# Substitutions in a minibinder against an Apiospora protein-tyrosine-phosphatase

The surface covered by this binder was built mostly from loops, with arginines, lysines and a few acidic side chains arranged around small nonpolar patches. It belonged to a protein-tyrosine-phosphatase from Apiospora, and the 72-residue minibinder lay across it with its first and third helices. All structures and binding effects described here were computed, and none was measured.

Target sequence, possibly one domain of the protein: MARGKHSKARKPKYTPPKDTEPTQILPYLFVGPRTTTEPSVAAAAGITHIISLGCRPKNDSNDNSTRSDSNAKENKGGGVDNGQRRQMSYHHIGLKDTPHSDLSTAALLVADIIANARHRPSRRRVESEAQGGEMEEEKEGDRDADAKVLVHCIAGVSRSPAVLAYYLMRDEDMSLRDALATIMRARPAIRPNDGFLRQLRELEAGLRGKETLKEVETLPLRTKERMDLLLGLEGEKTSKS

Starting binder sequence: SIKDELGDDLEEAAELDARVMNKYKGDPEFKKLQKQFKKIKRDFENAKDDKEFDKVFDQVEKFRLDMNRFLQ

In silico complex, binder last:
């Protein structure tokens, strides 16, 4: 009596992803497993910032891999940046993948790093009016169009999606359901642990005054069931609110 | 540290395996995943430098993705 005889003969419906390439969530925002931090891979994808959660990025650099293992320490390193002046920024943030880990501290740090990467002025210093002219720094929302941020952990399944979901809620004005759905469309494998899910619901309540995944204590183990839950395919539409 | 971070990941993976174990014990593909995890733990215990720990990180990454595929 084999387990696979019944309905367990279901085949994976996904084409095996190239887990060696960063997965785009937004034009500037990427997620993936540790493998995607390989310097040649990250450079080919145009990544400018690597945020590592609870693990170190691939150590393809030689002695220059003197990256900090603590919070928020930034090192220059790695990529092939021939002819470009911009160097890869590395950020290492501690976060254990356990239900008891405090998500909010890491999530706040990461969201600030992403926001800062996007708001760096890229003005050239071609103007010769250094003192006589006011700077035209009056444009709010000036974005660094070249910034591309990769947020990763070991497998790109729990820590980085949880932190990214917070960022999407705070800075892209998404509900928790929409944030997780957005990430999952790009990377179906994501499944934040139960403690992160609970903390994300609490963070949503604080940011938005309600919970869109109320009473969801566990994301389903099977990917199809998670997709059904997050995409709202059953009868729970956002018709009221 | 790298060793502490990796050890924590291995403990979390072991906890997830226990939940799946109750549901899928006896499944041949799950049994392969369990053997894979046992090898990872052994390689972790034997690792002596950062280069060897980096290889264990790669094994953990692959294991978590293989488990996800199994749970599709």

Each variant was made from the best design so far, called the parent, and compared with it.

## Variant 1: p.Phe57Trp and p.Asn68Asp

Both substitutions fell in the binder's third helix, where Phe57 rested against target Arg34, Cys55 and Ile154, and Asn68 against target Ala189. Together they were predicted to be neutral, and the starting design remained the parent.

Trp57 kept the same neighbors and also reached target Arg56, while Asp68 stayed on Ala189. Binder Arg69 formed a salt bridge with target Asp19. The site seemed to have room for a larger ring, but the added contacts brought no net advantage.

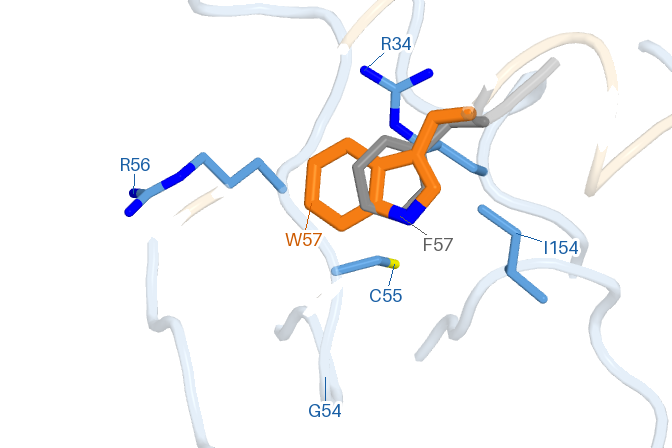
Binder p.Phe57Trp near target Arg34, Cys55, Arg56 and Ile154, with the old side chain in gray, the new one in orange and target residues in blue. Throughout, dashed lines are the polar contacts of just the one model drawn; the text counts only contacts that most of the models share.

## Variant 2: p.Glu12Ser and p.Lys23Glu

In the first helix, binder Glu12 pressed against target Asp97, bringing two negative charges together, while Lys23 had no lasting contact with the target. This variant was a better predicted binder and became the parent.

Ser12 hydrogen-bonded to Asp97, and Glu23 formed a salt bridge with target Arg222. Binder Asp8 lost its bridge to target Lys96, and binder Asp9 now lay near the like charge of Asp97. Exchanging a repulsion for a hydrogen bond and adding a charge pair were both plausible sources of the gain, and this variant could not separate them.

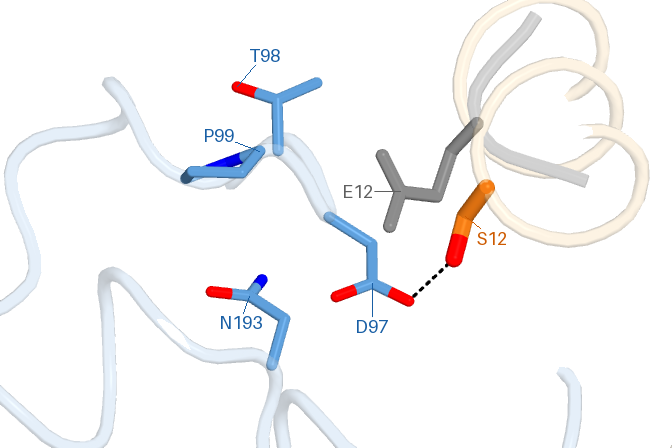
Binder p.Glu12Ser beside target Asp97, Thr98, Pro99 and Asn193.

## Variant 3: p.Glu23Leu and p.Leu71Pro

Binder Glu23 was paired with target Arg222, and Leu71, at the end of the third helix, leaned on target Leu221. The double substitution was predicted to be deleterious, though with some doubt, and was set aside.

Leu23 traded the salt bridge for contact with Leu221. Pro71 touched Leu221 and Arg222 and made a backbone hydrogen bond to the latter. The lost charge pair or proline's strain on the helix end might have outweighed these contacts.

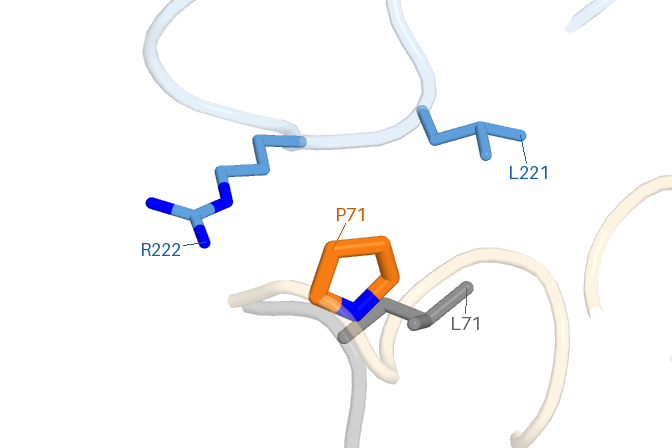
Binder p.Leu71Pro with target Leu221 and Arg222.

## Variant 4: p.Asp54Glu

Asp54, in the binder's third helix, formed salt bridges with both Arg34 and Arg56 of the target. Lengthening it by one methylene group gave a poorer predicted binder, so the parent was kept.

Glu54 held only Arg34, and binder Asp50 also lost its bridge to Arg56. New hydrogen bonds from binder Arg19 to target Thr218 and from binder Glu61 to target Thr35 did not compensate. The shorter aspartate probably placed its charge better among the arginines.

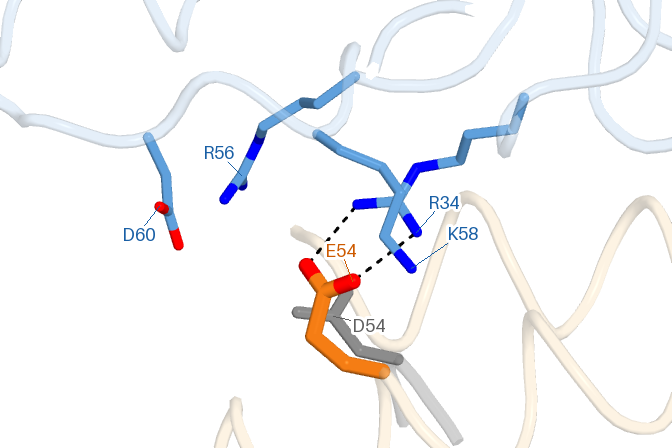
Binder p.Asp54Glu among target Arg34, Arg56, Lys58 and Asp60.

## Variant 5: p.Asp9Tyr and p.Gln72Glu

Binder Asp9, in the first helix, touched target Ile154 and paired with Arg159, but also sat close to the target's acidic Asp97. The binder's terminal Gln72 lay against target Tyr14 and Thr223. The predicted effect of replacing both was neutral, and neither change was retained.

Tyr9 kept the Ile154 contact while shedding both the attraction and the repulsion, and Glu72 only grazed target Arg222, Thr223 and Lys224. The binder shifted, losing the bridges from its Asp50 and Asp54 to the target and gaining one from its Arg64 to target Asp19. Gains and losses may have cancelled.

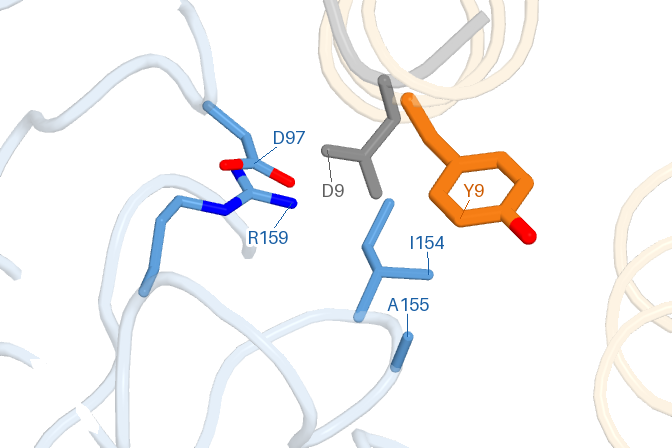
Binder p.Asp9Tyr near target Asp97, Ile154, Ala155 and Arg159.

## Variant 6: p.Asp54Glu and p.Arg69Leu

Binder Asp54, partner of target Arg34 and Arg56, was changed together with Arg69, a third-helix residue with no persistent target contact. The combination was predicted to be strongly deleterious and was discarded.

No reliable placement on the target emerged, so there were no new contacts to interpret. Because p.Asp54Glu alone had cost less, p.Arg69Leu appeared to add to the damage, for reasons the parent's contacts did not reveal.

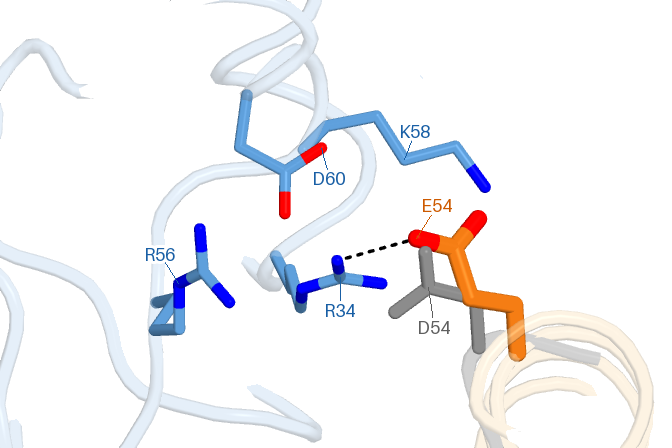
Binder p.Asp54Glu with target Arg34, Arg56, Lys58 and Asp60.

## Variant 7: p.Arg69Tyr

Here binder Arg69, which held no regular partner on the target, was replaced on its own. The result was a poorer predicted binder, and the parent stood.

Tyr69 settled against target Tyr14, and binder Arg19 and Glu61 gained hydrogen bonds to target Thr218 and Thr35. These contacts did not explain the decline. Since both uncharged replacements occurred in poorer variants, the arginine may have served the binder's own helix or charge balance.

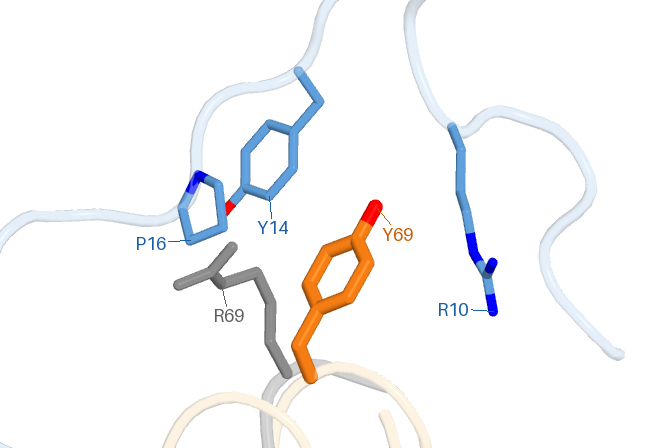
Binder p.Arg69Tyr near target Arg10, Tyr14 and Pro16.

## Variant 8: p.Asp8Lys

Asp8, in the binder's first helix, lay against target Lys96. Reversing its charge produced a much poorer predicted binder, which was not carried forward.

The variant could not be positioned on the target with confidence. The likeliest cause was repulsion, since the substitution would have put one lysine directly beside another on an already basic surface.

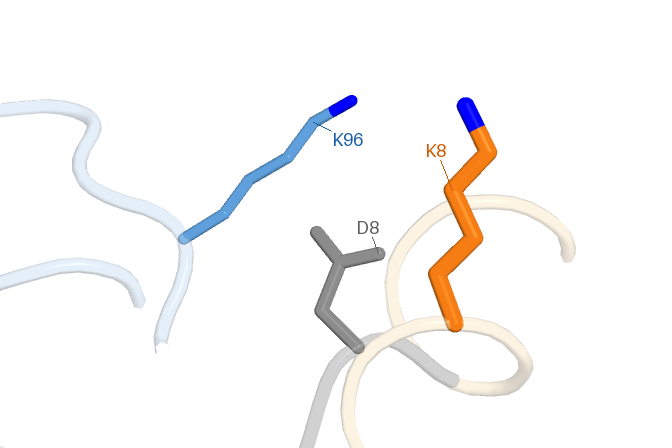
Binder p.Asp8Lys beside target Lys96, with the variant superposed on the parent's pose.

## Variant 9: p.Asp9Glu

Binder Asp9 touched target Ile154 and bridged to Arg159, with the negative charge of target Asp97 nearby. The longer acid was predicted to be strongly beneficial, and this variant became the parent.

Glu9 kept Ile154 and Arg159 and no longer crowded Asp97. Binder Asp8 regained its bridge to target Lys96, and binder Glu61 gained contact and a hydrogen bond with the backbone of target Arg34, although binder Asp50 let go of target Arg56. The extra reach probably preserved the attraction while relieving the repulsion, whereas tyrosine had removed both. The same chemical change had done the opposite at position 54, so the preferred length evidently depended on local geometry.

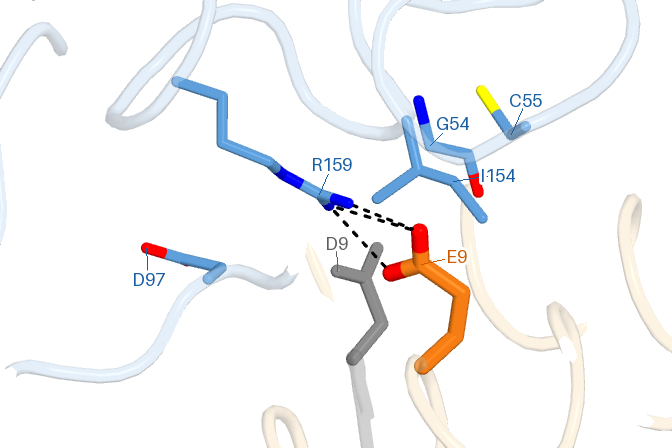
Binder p.Asp9Glu among target Gly54, Cys55, Asp97, Ile154 and Arg159.

## Variant 10: p.Ile2Leu

Ile2, at the start of the binder's first helix, rested on target Arg56. Exchanging it for its isomer was predicted to be deleterious, leaving the parent in place.

Leu2 still touched Arg56, but distant contacts disappeared, from binder Arg19 to target Leu221 and from binder Gln72 to target Pro16. The different branching may have subtly altered how the helix sat, though the local contacts offered no explanation.

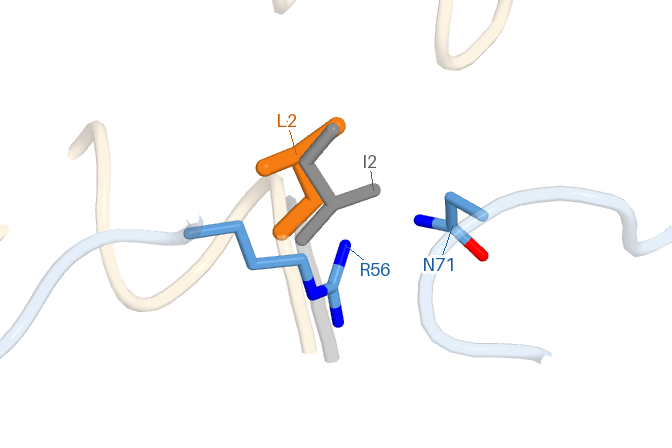
Binder p.Ile2Leu near target Arg56 and Asn71.

## Variant 11: p.Arg64Pro

Within the third helix, binder Arg64 touched target Ala155 and formed a salt bridge with Asp97, while lying near the like charge of target Arg159. With proline there, the design was a poorer predicted binder and was dropped.

Pro64 retained only Ala155, and the binder moved. Its Asp58 and Glu61 lost polar links to target Arg34, its Glu5 lost a hydrogen bond to target His92, and its Glu9 came close to target Asp97. Proline lacks the amide hydrogen needed for helical hydrogen bonding, so distortion of this helix was a likely cause.

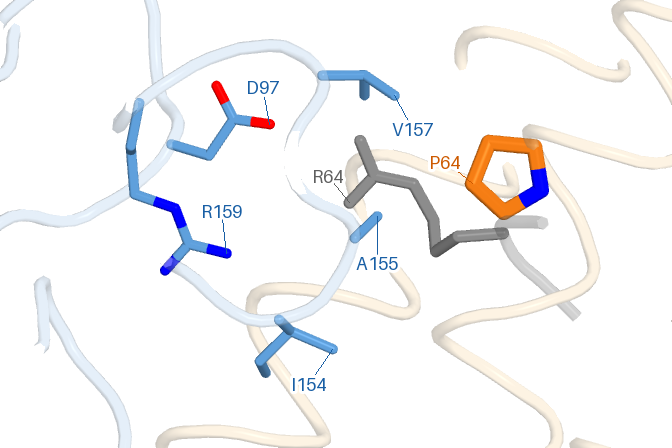
Binder p.Arg64Pro facing target Asp97, Ile154, Ala155, Val157 and Arg159.

## Variant 12: p.Leu65Tyr

The next binder residue, Leu65, nestled among target Asp19, Pro33 and Ala155. Tyrosine was predicted to be deleterious at this position and was not kept.

Tyr65 touched target Pro16 and Asp19 and hydrogen-bonded to the backbone of Pro17, but left Pro33 and Ala155. Binder Glu61 also lost its hydrogen bond to the target's Arg34 backbone. The ring was probably too large for the nonpolar recess that leucine had filled.

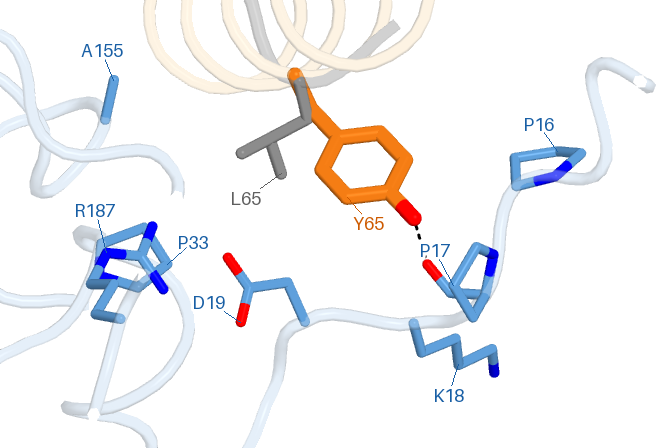
Binder p.Leu65Tyr with target Pro16, Pro17, Asp19, Pro33 and Ala155.

## Variant 13: p.Arg64Leu

Binder Arg64 still lay on target Ala155, attracted by target Asp97 and repelled by target Arg159. Leucine made the design a better predicted binder, and it became the parent.

Leu64 kept Ala155 and gave up both charge interactions. Contacts from binder Glu5 to target Gly54 and from binder Gln72 to target Tyr14 and Pro16 were also lost. A nonpolar side chain probably suited this spot better than a charge with mixed neighbors. Proline had removed the same charge, but leucine favors helices, which could account for their opposite outcomes.

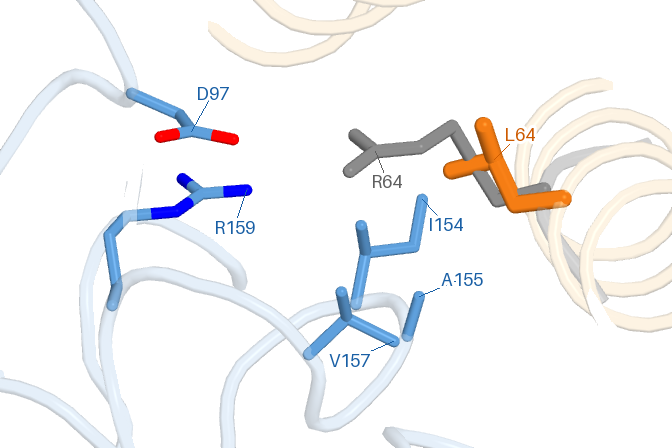
Binder p.Arg64Leu facing target Asp97, Ile154, Ala155, Val157 and Arg159.

## Variant 14: p.Asp8Tyr

In this parent, binder Asp8 both touched target Lys96 and formed a salt bridge with it. An aromatic replacement was predicted to be neutral, so aspartate stayed.

Tyr8 lay against Lys96 without the bridge, and binder Glu5 lost its hydrogen bond to target His92. Contact between the ring and the lysine may have made up the difference. Taken with p.Asp8Lys, this suggested that avoiding a positive charge mattered more here than keeping a negative one.

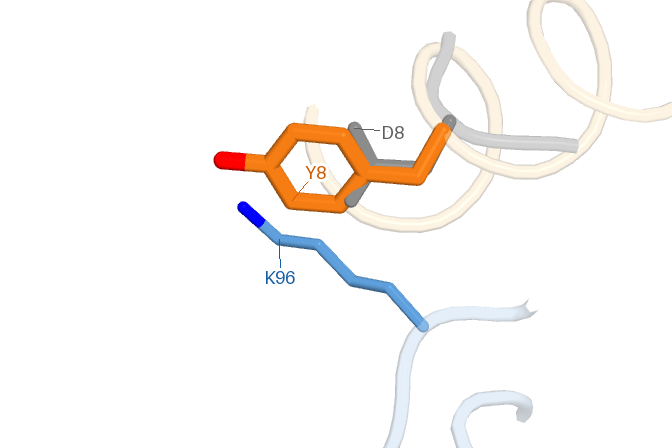
Binder p.Asp8Tyr beside target Lys96.

## Variant 15: p.Glu23Ser

Binder Glu23 now only brushed target Leu221, and its earlier bridge to target Arg222 was absent. Shortening it to serine was neutral for predicted binding, and the parent was retained.

Ser23 made no lasting target contact. Position 23 apparently contributed little in this background. That hinted that Ser12 was the more durable half of variant 2, although it was never tested alone.

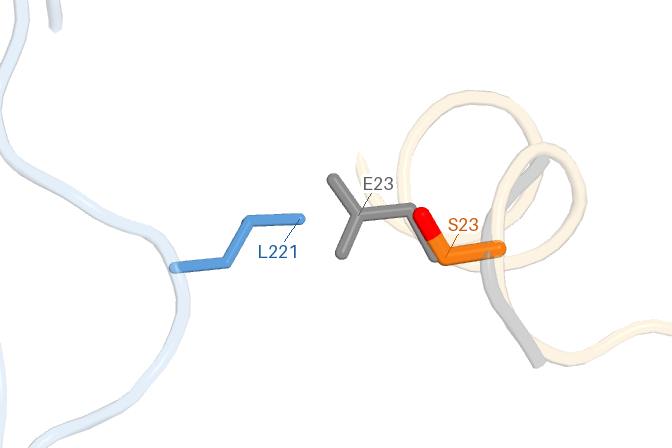
Binder p.Glu23Ser near target Leu221.

## The final design

Variant 13 was the best design overall, carrying p.Asp9Glu, p.Glu12Ser, p.Lys23Glu and p.Arg64Leu. It was a far better predicted binder than the starting design, and its interface was modelled with confidence.

Final binder sequence: SIKDELGDELESAAELDARVMNEYKGDPEFKKLQKQFKKIKRDFENAKDDKEFDKVFDQVEKFLLDMNRFLQ

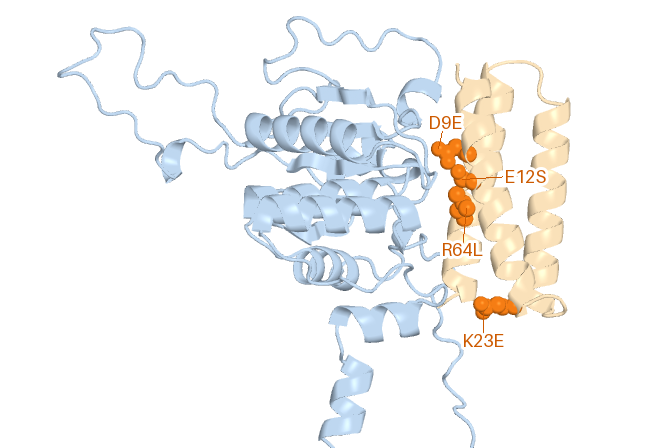
The whole final complex, with the target in pale blue, the binder in pale orange and side chains that differ from the start as orange spheres.

## What this target wanted from a binder

The predictions favored a nonpolar center, with binder Phe57 and Val60 on target Ile154, Leu64 on target Ala155, and Leu65 between target Pro33 and Ala155. Binder Ile2 on target Arg56 was preferred to leucine, and binder Val20 and Leu71 covered target Leu221.

Around that center, they favored acids of the right length: a long Glu9 for target Arg159 and a short Asp54 for target Arg34. Binder Asp58, which paired with target Arg34 and Lys58, and Glu61, which hydrogen-bonded to the backbone of target Arg34 and Thr35, also carried the modelled interface but were never varied. Beside target Asp97, the favored design had a small, uncharged Ser12. Binder position 8 accepted aspartate or tyrosine, and position 23 glutamate or serine.

The predictions argued against a positive charge facing target Lys96, proline at binder position 64, a bulky ring at 65, and leucine or tyrosine in place of binder Arg69. The modelled gains came in variants that moved like charges apart while preserving the helices and their nonpolar contacts.